Antibody side chains at the surface of a putative endonuclease

The target is a putative endonuclease from Bacteroidota.

Target sequence: MYYVYILYSPTKDKYYIGYTGQLTDRFQRHQQGRSKSTKAGRPWLIAYLERFDDPTGAYRRESYIKKQKSRKYVQALVDSYHANPFPLPSQ

Starting antibody Fv: VH: EVQLVQSGAEVKKPGASVKVSCKASGYTFTASLIHWVRQAPGQGLEWIGYIDPYFGFTTYRRKFQGRVTMTADTSTSTVYMELSSLRSEDTAVYYCARSPYLRLHLDYWGQGTLVTVSS VL: DVQVTQSPSSLSASVGDRVTITCRSSQSLTTDSGKNRLSWYLHKPGKAPQLLIYEASNRASGVPDRFSGSGSGTDFTLTISSLQPEDFATYYCQQSISEPHTFGQGTKVEIK

A model of the two together, with the target as the first chain:
Amino acid sequence: MYYVYILYSPTKDKYYIGYTGQLTDRFQRHQQGRSKSTKAGRPWLIAYLERFDDPTGAYRRESYIKKQKSRKYVQALVDSYHANPFPLPSQ
Amino acid sequence: EVQLVQSGAEVKKPGASVKVSCKASGYTFTASLIHWVRQAPGQGLEWIGYIDPYFGFTTYRRKFQGRVTMTADTSTSTVYMELSSLRSEDTAVYYCARSPYLRLHLDYWGQGTLVTVSS
Amino acid sequence: DVQVTQSPSSLSASVGDRVTITCRSSQSLTTDSGKNRLSWYLHKPGKAPQLLIYEASNRASGVPDRFSGSGSGTDFTLTISSLQPEDFATYYCQQSISEPHTFGQGTKVEIK
């Protein structure tokens, strides 16, 4: 299973967007400071998850979200997830 | 309404362990963090750490590292905190508290569990 | 670790008095976007602590408007504009900018 995820940094008030086939391992790496892009924003909270059956769908979705370059768009996804925090529409 | 209901008071000998439960209701259990905070007699509040009950990720204050374990059971919406190698200075009221979605302030608190460690 | 220090440690006041409690942090509690990671709690013996103020200045749900918070950076204030008999308690600030999420040592408010 693959996931598109959005992390929130309360420290920086910033979002980070990624995708992974190993969510627990990837999130742990962010929290441990083993990723340059997220090291400064620790601790991170999971703000959004979306599940995919295959990596192509996850990659395309992550790319689409990033391409919007819009905090408002990201906030809307986070708010929709908060209303039903888990599971996501593919469940 | 959000409620956090903790297990009852405990009396322990030095060197023993204690496991306190915190049952959550009235919100989506997996969407919030559960923190643990204690207050020893005559002292202020001391933050112990938190658990993400969905993923099981934990963060502990350094002084408790190696003696504290937090776990969550999503099927019963219950968090547990176990403190081992108890000392007399661990005598305190232990609280669980929730931080709301994507926040770190503690908006709802359990009623507290008195743990007494006496020789 | 980020330390937060409250002043005063205790005070006595009459019903109707204005009460001010300060919280000073060893590091800035303000994010790059200007949000303040500081909260205030009320605690009475035998009861659970109660959130009063979050993000330095926002009142929690159900908290009377006589409670207000202010400040940024390293200096924060909780004000009770007109002290009521039910306000007899110990008050704590807490920072959540970095782990561990440390509390102040507390301020005991005694009502005459």
């Amino acid at each position: 299973m693959y996931y598109v995820y959005i992390l929130y940094s309360p420290t920086k008030d910033k979002y980070y967007i990624g995708y992974t086939g190993q969510l627990t391992d990837r999130f742990q790496r962010h929290q441990q400071g083993r990723s340059k892009s997220t090291k400064a924003g620790r601790p991170w909270l999971i703000a959004y998850l979306e599940r995919f059956d295959d990596p192509t769908g996850a990659y395309r979705r992550e790319s689409y979200i990033k391409k919007q370059k819009s905090r408002k768009y990201v906030q809307a996804l986070v708010d929709s997830y908060h209303a039903n925090p888990f599971p996501l529409p593919s469940q | 309404e959000v409620q956090l209901v903790q297990s009852g008071a405990e009396v322990k000998k030095p060197g023993a362990s204690v496991k306190v439960s915190c049952k959550a209701s009235g919100y989506t259990f997996t969407a919030s963090l559960i923190h643990w905070v204690r207050q020893a007699p005559g002292q202020g509040l001391e933050w112990i750490g938190y658990i993400d009950p969905y993923f099981g990720f934990t963060t502990y204050r350094r002084k408790f590292q190696g003696r504290v374990t937090m776990t969550a059971d999503t099927s019963t919406s219950t968090v547990y905190m176990e403190l081992s190698s108890l000392r007399s200075e661990d005598t305190a009221v232990y609280y669980c508290a929730r931080s709301p979605y994507l926040r770190l302030h503690l908006d709802y608190w359990g009623q507290g569990t008195l743990v007494t460690v006496s020789s | 670790d980020v330390q937060v220090t409250q002043s005063p440690s205790s005070l006595s006041a009459s019903v109707g008095d204005r009460v001010t409690i300060t919280c000073r942090s060893s590091q800035s509690l303000t994010t790059d976007s200007g949000k303040n990671r500081l909260s205030w709690y009320l605690h009475k013996p035998g009861k659970a602590p109660q959130l009063l103020i979050y993000e330095a200045s926002n009142r929690a749900s159900g908290v009377p408007d006589r409670f207000s918070g202010s400040g940024s950076g390293t200096d924060f204030t909780l004000t009770i504009s007109s002290l009521q008999p039910e306000d007899f308690a110990t008050y704590y600030c807490q920072q959540s900018i970095s782990e561990p999420h440390t509390f102040g040592q507390g301020t005991k408010v005694e009502i005459k």

Every structure and binding outcome described here comes from computational prediction rather than measurement.

The first variant is H:L102->F (H: and L: mark the antibody's heavy and light chains, each numbered sequentially; target residues have no prefix). In the starting design, which is the initial reference, this CDR-H3 leucine lies against Y8, L45 and A47 on the target's strands. Predicted affinity is lower. No reliable binding pose emerges, perhaps because the rigid ring does not fit the leucine's space.

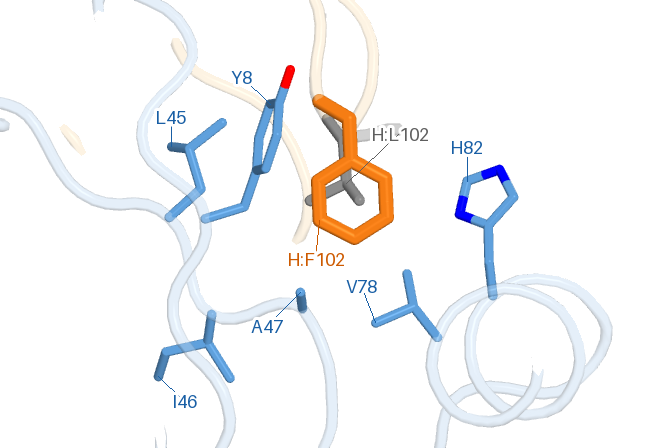
H:L102->F near Y8, L45 and A47, with the old side chain gray, the new one orange and target residues blue. Throughout, dashed lines are the polar contacts of just the one model drawn; the text follows the consensus of the predictions, so the two can differ.

H:L104->E replaces a CDR-H3 leucine that rests on P10 in a target loop. The mutation is expected to hurt. Again the pose is uncertain, but a carboxylate would plausibly be a poor partner for the nonpolar proline ring.

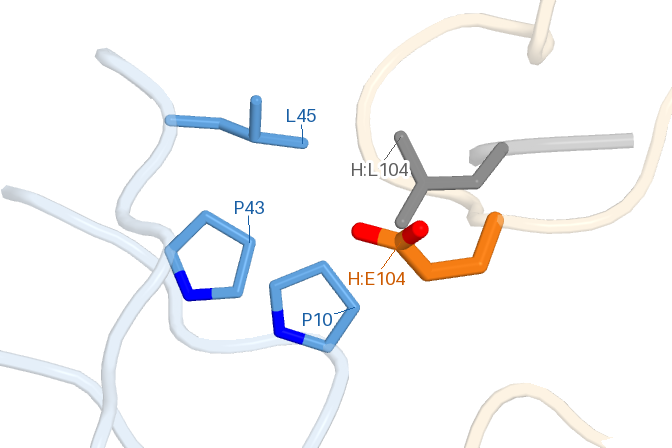
H:L104->E with P10, P43 and L45.

H:F57->Y/H:Y101->F alters a CDR-H2 phenylalanine that touches F27 and a CDR-H3 tyrosine that meets H82 and hydrogen-bonds to the A47 backbone. Predicted affinity is higher, and this variant becomes the reference. H:Y57 now lies against Q31, while H:F101 gives up the hydrogen bond and nestles among A47, V78 and H82. That partly nonpolar site may prefer a ring without a hydroxyl, although either mutation could account for the gain.

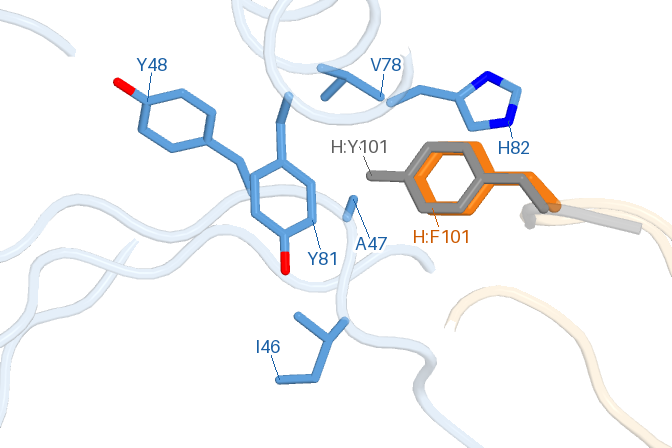
H:Y101->F among A47, V78, Y81 and H82.

In H:A31->T/H:Y54->G, the CDR-H1 alanine has no lasting target contact, and the CDR-H2 tyrosine leans on L49 and L88. The predicted effect is positive, and both mutations are carried forward. H:T31 and nearby H:T28 now reach P85, whereas H:G54 only grazes L88. Removing the ring may let the loops settle toward P85, but the two contributions cannot be separated.

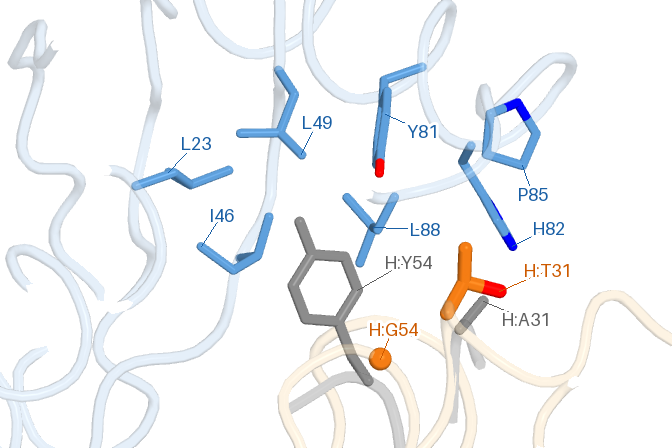
H:A31->T/H:Y54->G with L49, P85 and L88.

H:L104->F puts an aromatic ring in place of the leucine on P10. Predicted affinity is much lower. The ring touches P10 and L45, but the antibody shifts, separating H:F55 from L23 and H:F101 from V78, and breaking the hydrogen bond from L:R37 to the P10 backbone. The extra bulk seems to displace the rest of the interface.

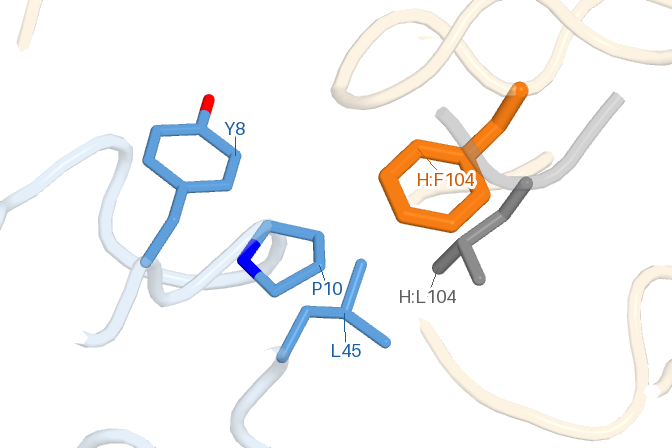
H:L104->F beside Y8, P10 and L45.

H:L33->Y/H:F101->S changes the CDR-H1 leucine on L45 and the ring that, in the reference, contacts A47, V78, Y81 and H82. The pair is predicted to be very harmful. H:Y33 keeps L45 and hydrogen-bonds to Q31 and the W44 backbone, while H:S101 makes only a hydrogen bond to H82. These polar contacts, which compete with water, probably cannot repay the lost aromatic packing, though the tyrosine may carry its own cost.

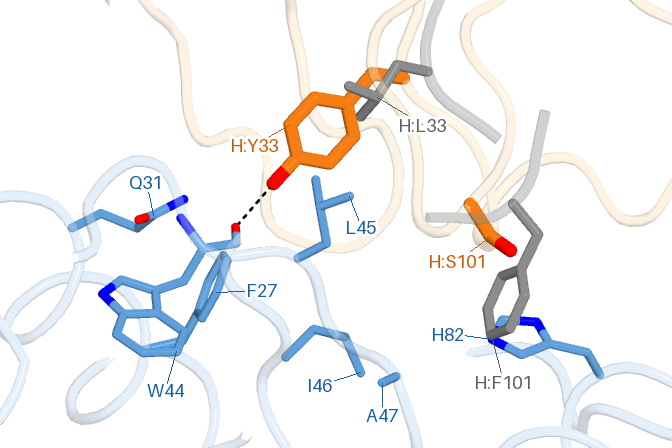
H:L33->Y/H:F101->S with Q31, W44, L45 and H82.

L:R37->H replaces a CDR-L1 arginine that lies on P10 and hydrogen-bonds to its backbone and to Y8. This mutation is expected to help, and it joins the reference. Histidine preserves both interactions with P10 but not the bond to Y8, and L:E99 draws back from P43. L:K35 also no longer sits close to the like-charged R71, so reduced repulsion may contribute.

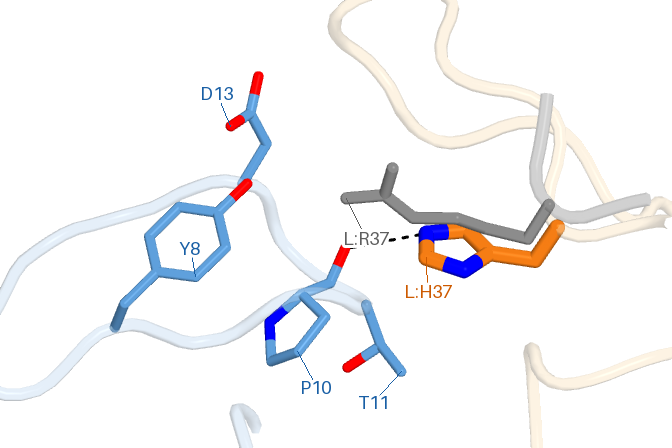
L:R37->H near Y8, P10 and D13.

L:S33->L removes a CDR-L1 serine that touches and hydrogen-bonds to D13. The change is predicted to be harmless but brings no gain, so serine stays. Leucine still meets D13 without the hydrogen bond, and L:K35 loses its packing against that aspartate. The serine's bond is apparently worth little, perhaps because water can replace it.

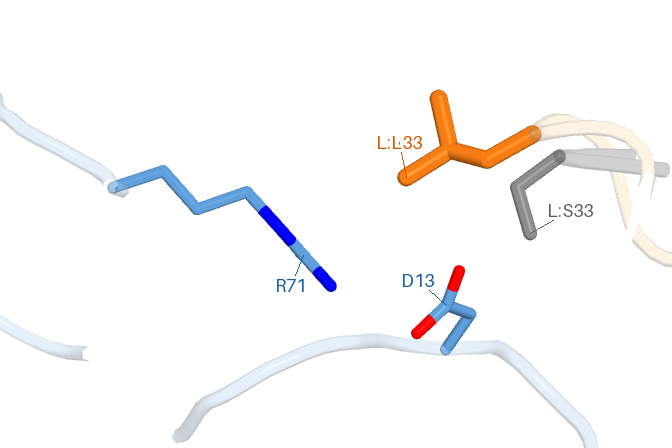
L:S33->L with D13 and R71.

H:F55->M exchanges a CDR-H2 ring set against the hydrophobic patch of L23, F27, I46 and L88. Predicted affinity is higher, making this the new reference. Methionine retains L23, F27 and I46, and H:Y57 gains contact with F27. A flexible nonpolar chain may follow this surface better and leave room for the neighboring tyrosine.

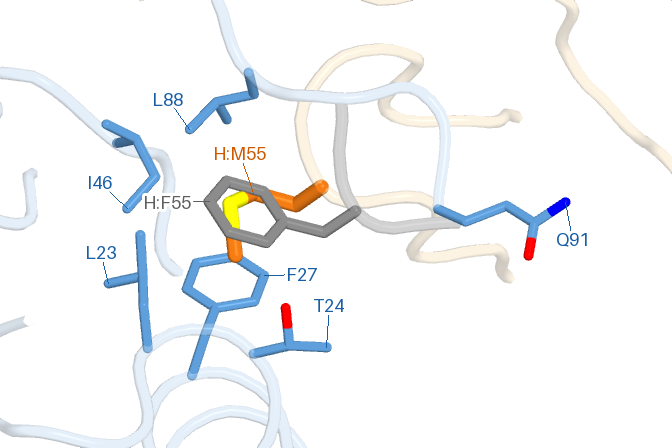
H:F55->M among L23, F27, I46 and L88.

With H:F101->I, a branched aliphatic side chain replaces the ring touching A47, V78, Y81 and H82. The predicted effect is strongly negative. Isoleucine reaches only H82. This suggests that hydrophobicity alone is insufficient, and that the length and flat face of a ring are needed to bridge the target's strand and helix.

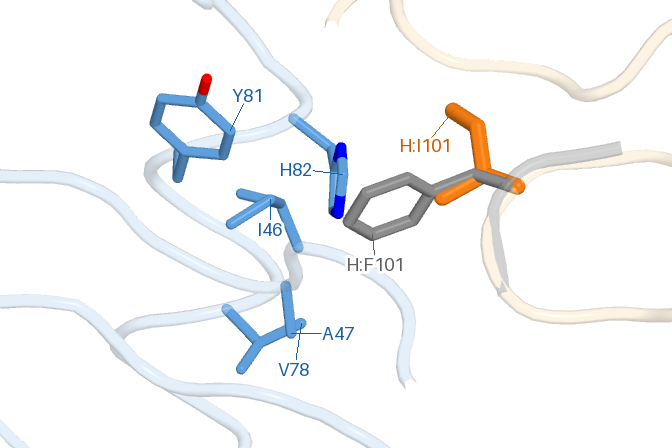
H:F101->I with A47, V78, Y81 and H82.

H:L33->I swaps the leucine on L45 for its isomer. Predicted affinity is essentially unchanged, and the reference keeps leucine. Isoleucine also covers L45, although H:L102 loses that contact. Meanwhile H:Y57 touches Q28 and the H:M55 backbone hydrogen-bonds to it, so small gains and losses may cancel.

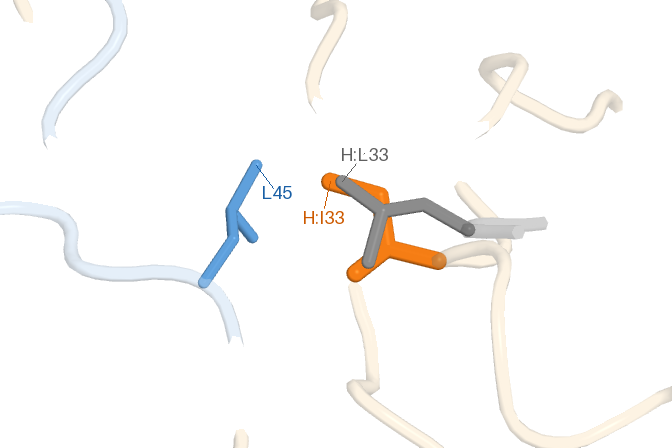
H:L33->I beside L45.

H:M55->F/H:Y57->F restores the starting rings where methionine contacts L23, F27 and I46 and tyrosine contacts F27 and Q31. Together they are expected to hurt. H:F55 adds L88, but H:F57 retains only Q31. This agrees with the earlier preference for H:M55, while leaving the value of the tyrosine hydroxyl unresolved.

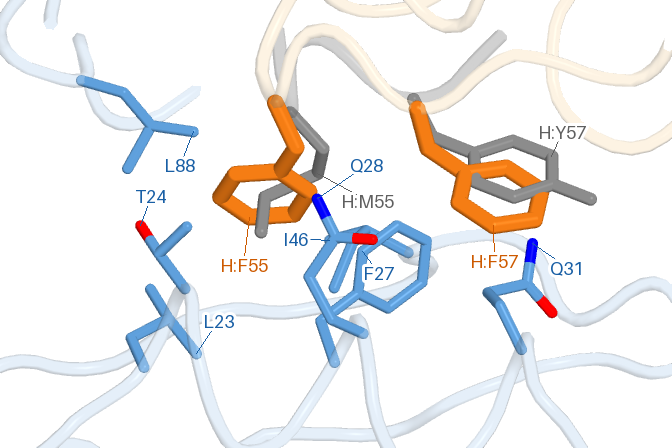
H:M55->F/H:Y57->F with L23, F27, Q31 and I46.

H:Y50->E changes a CDR-H2 tyrosine that merely brushes P43. The mutation is predicted to be harmful. Glutamate touches P43 just as lightly, and H:M55 gains T24, so the contacts do not explain the result.

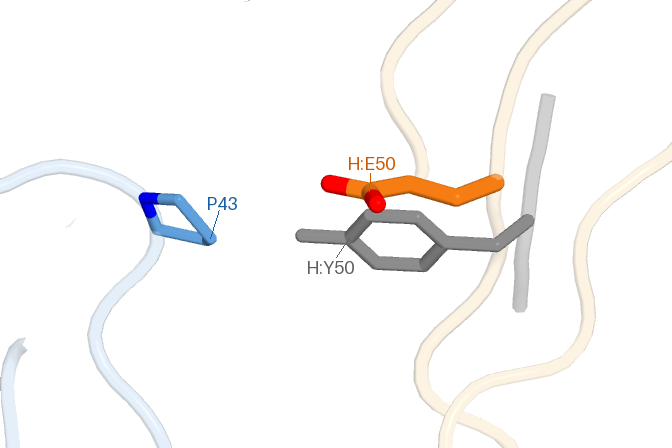
H:Y50->E near P43.

H:F101->Y/H:L102->W enlarges both the phenylalanine on A47, V78, Y81 and H82 and the leucine on Y8, L45 and A47. The pair is expected to hurt considerably. H:Y101 trades V78 for I46, while H:W102 leaves L45 for V78. H:T30 gains contact with L88, but L:S33 no longer presses against D13, nor L:I97 against T11. The added bulk may crowd this site and loosen the light chain's fit, though neither mutation can be singled out.

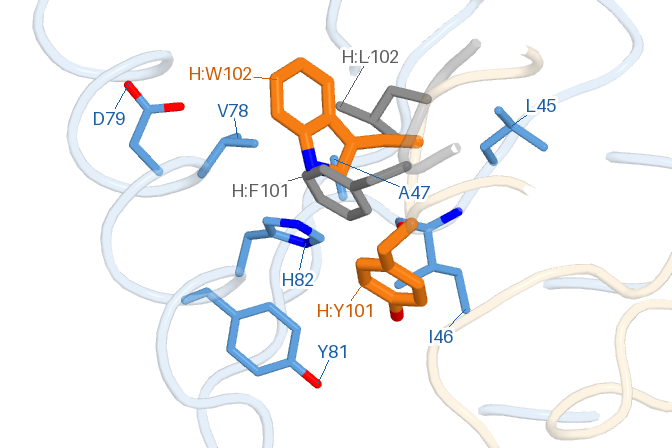
H:F101->Y/H:L102->W with L45, I46, A47, V78, Y81 and H82.

H:T31->N/H:M55->I replaces the threonine on P85 and the methionine on L23, F27 and I46. This variant has lower predicted affinity. H:N31 hydrogen-bonds to the H82 backbone, but neither it nor H:T28 rests on P85. H:I55 misses L23, and H:L102 loses L45. Thinner nonpolar packing is a likely cause, though it cannot be assigned to either mutation alone.

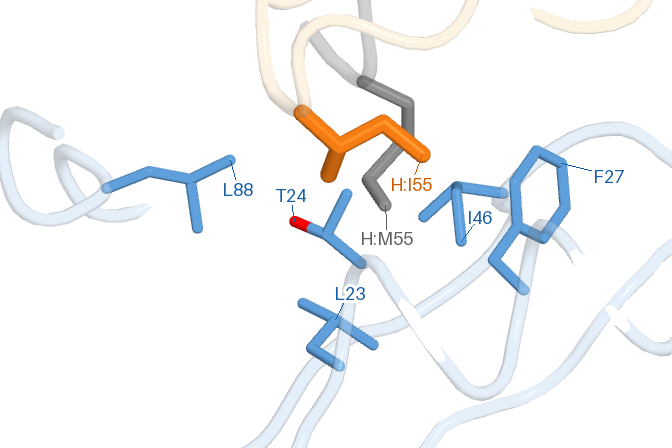
H:M55->I with L23, F27 and I46.

L:H37->R/L:E99->N changes the histidine that lies on P10 and bonds to its backbone, along with a CDR-L3 glutamate that skims P43. Predicted affinity is far lower. Arginine hydrogen-bonds to Y8 and the P10 backbone and forms a salt bridge with D13, but no longer covers the proline ring, while L:N99 settles on P43. The antibody moves, taking H:T28 and H:T31 off P85 and H:L33 off L45, with H:T30 and H:Y50 stepping in. The new contacts apparently do not make up for this shift, to which either mutation may contribute.

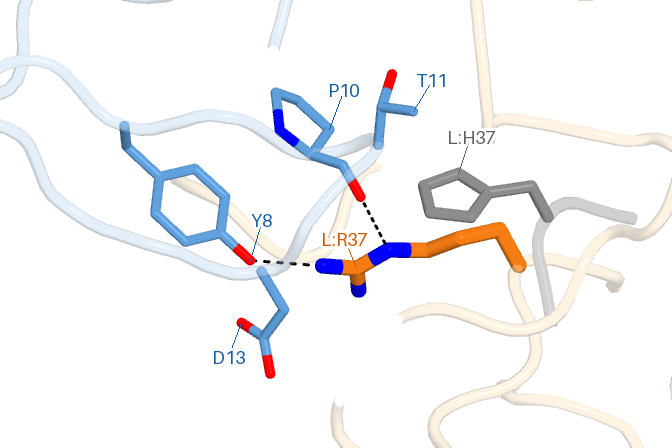
L:H37->R with Y8, P10, T11 and D13.

The best design overall carries H:A31->T/H:Y54->G/H:F55->M/H:F57->Y/H:Y101->F/L:R37->H. Its predicted affinity is much higher than that of the starting design, and its interface is modelled with confidence.

Final antibody Fv: VH: EVQLVQSGAEVKKPGASVKVSCKASGYTFTTSLIHWVRQAPGQGLEWIGYIDPGMGYTTYRRKFQGRVTMTADTSTSTVYMELSSLRSEDTAVYYCARSPFLRLHLDYWGQGTLVTVSS VL: DVQVTQSPSSLSASVGDRVTITCRSSQSLTTDSGKNHLSWYLHKPGKAPQLLIYEASNRASGVPDRFSGSGSGTDFTLTISSLQPEDFATYYCQQSISEPHTFGQGTKVEIK

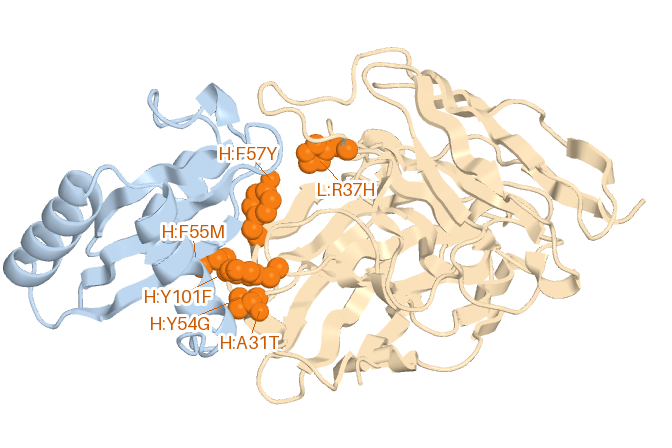
The whole final complex, with the target pale blue, the antibody pale orange and the side chains that differ from the start as orange spheres.

Against this target, the predictions favor nonpolar side chains of closely matched size and shape. CDR-H3 carries the core, with phenylalanine at H:101 spanning A47, V78, Y81 and H82, leucine at H:102 on Y8, L45 and A47, and leucine at H:104 on P10. Around it, they favor a flexible methionine at H:55 for L23, F27 and I46, and histidine at L:37 for the ring and backbone of P10. Leucine and isoleucine serve about equally at H:33 on L45. H:T31 on P85, H:G54, and H:Y57 on F27 and Q31 are supported only as parts of paired mutations. At the polar edge, L:K35 forms a salt bridge with D13, while the hydrogen bond from L:S33 appears dispensable. The predictions argue against aromatic bulk at H:102 or H:104, shorter side chains at H:101, glutamate at H:104 or H:50, and giving up nonpolar packing in exchange for extra polar bonds.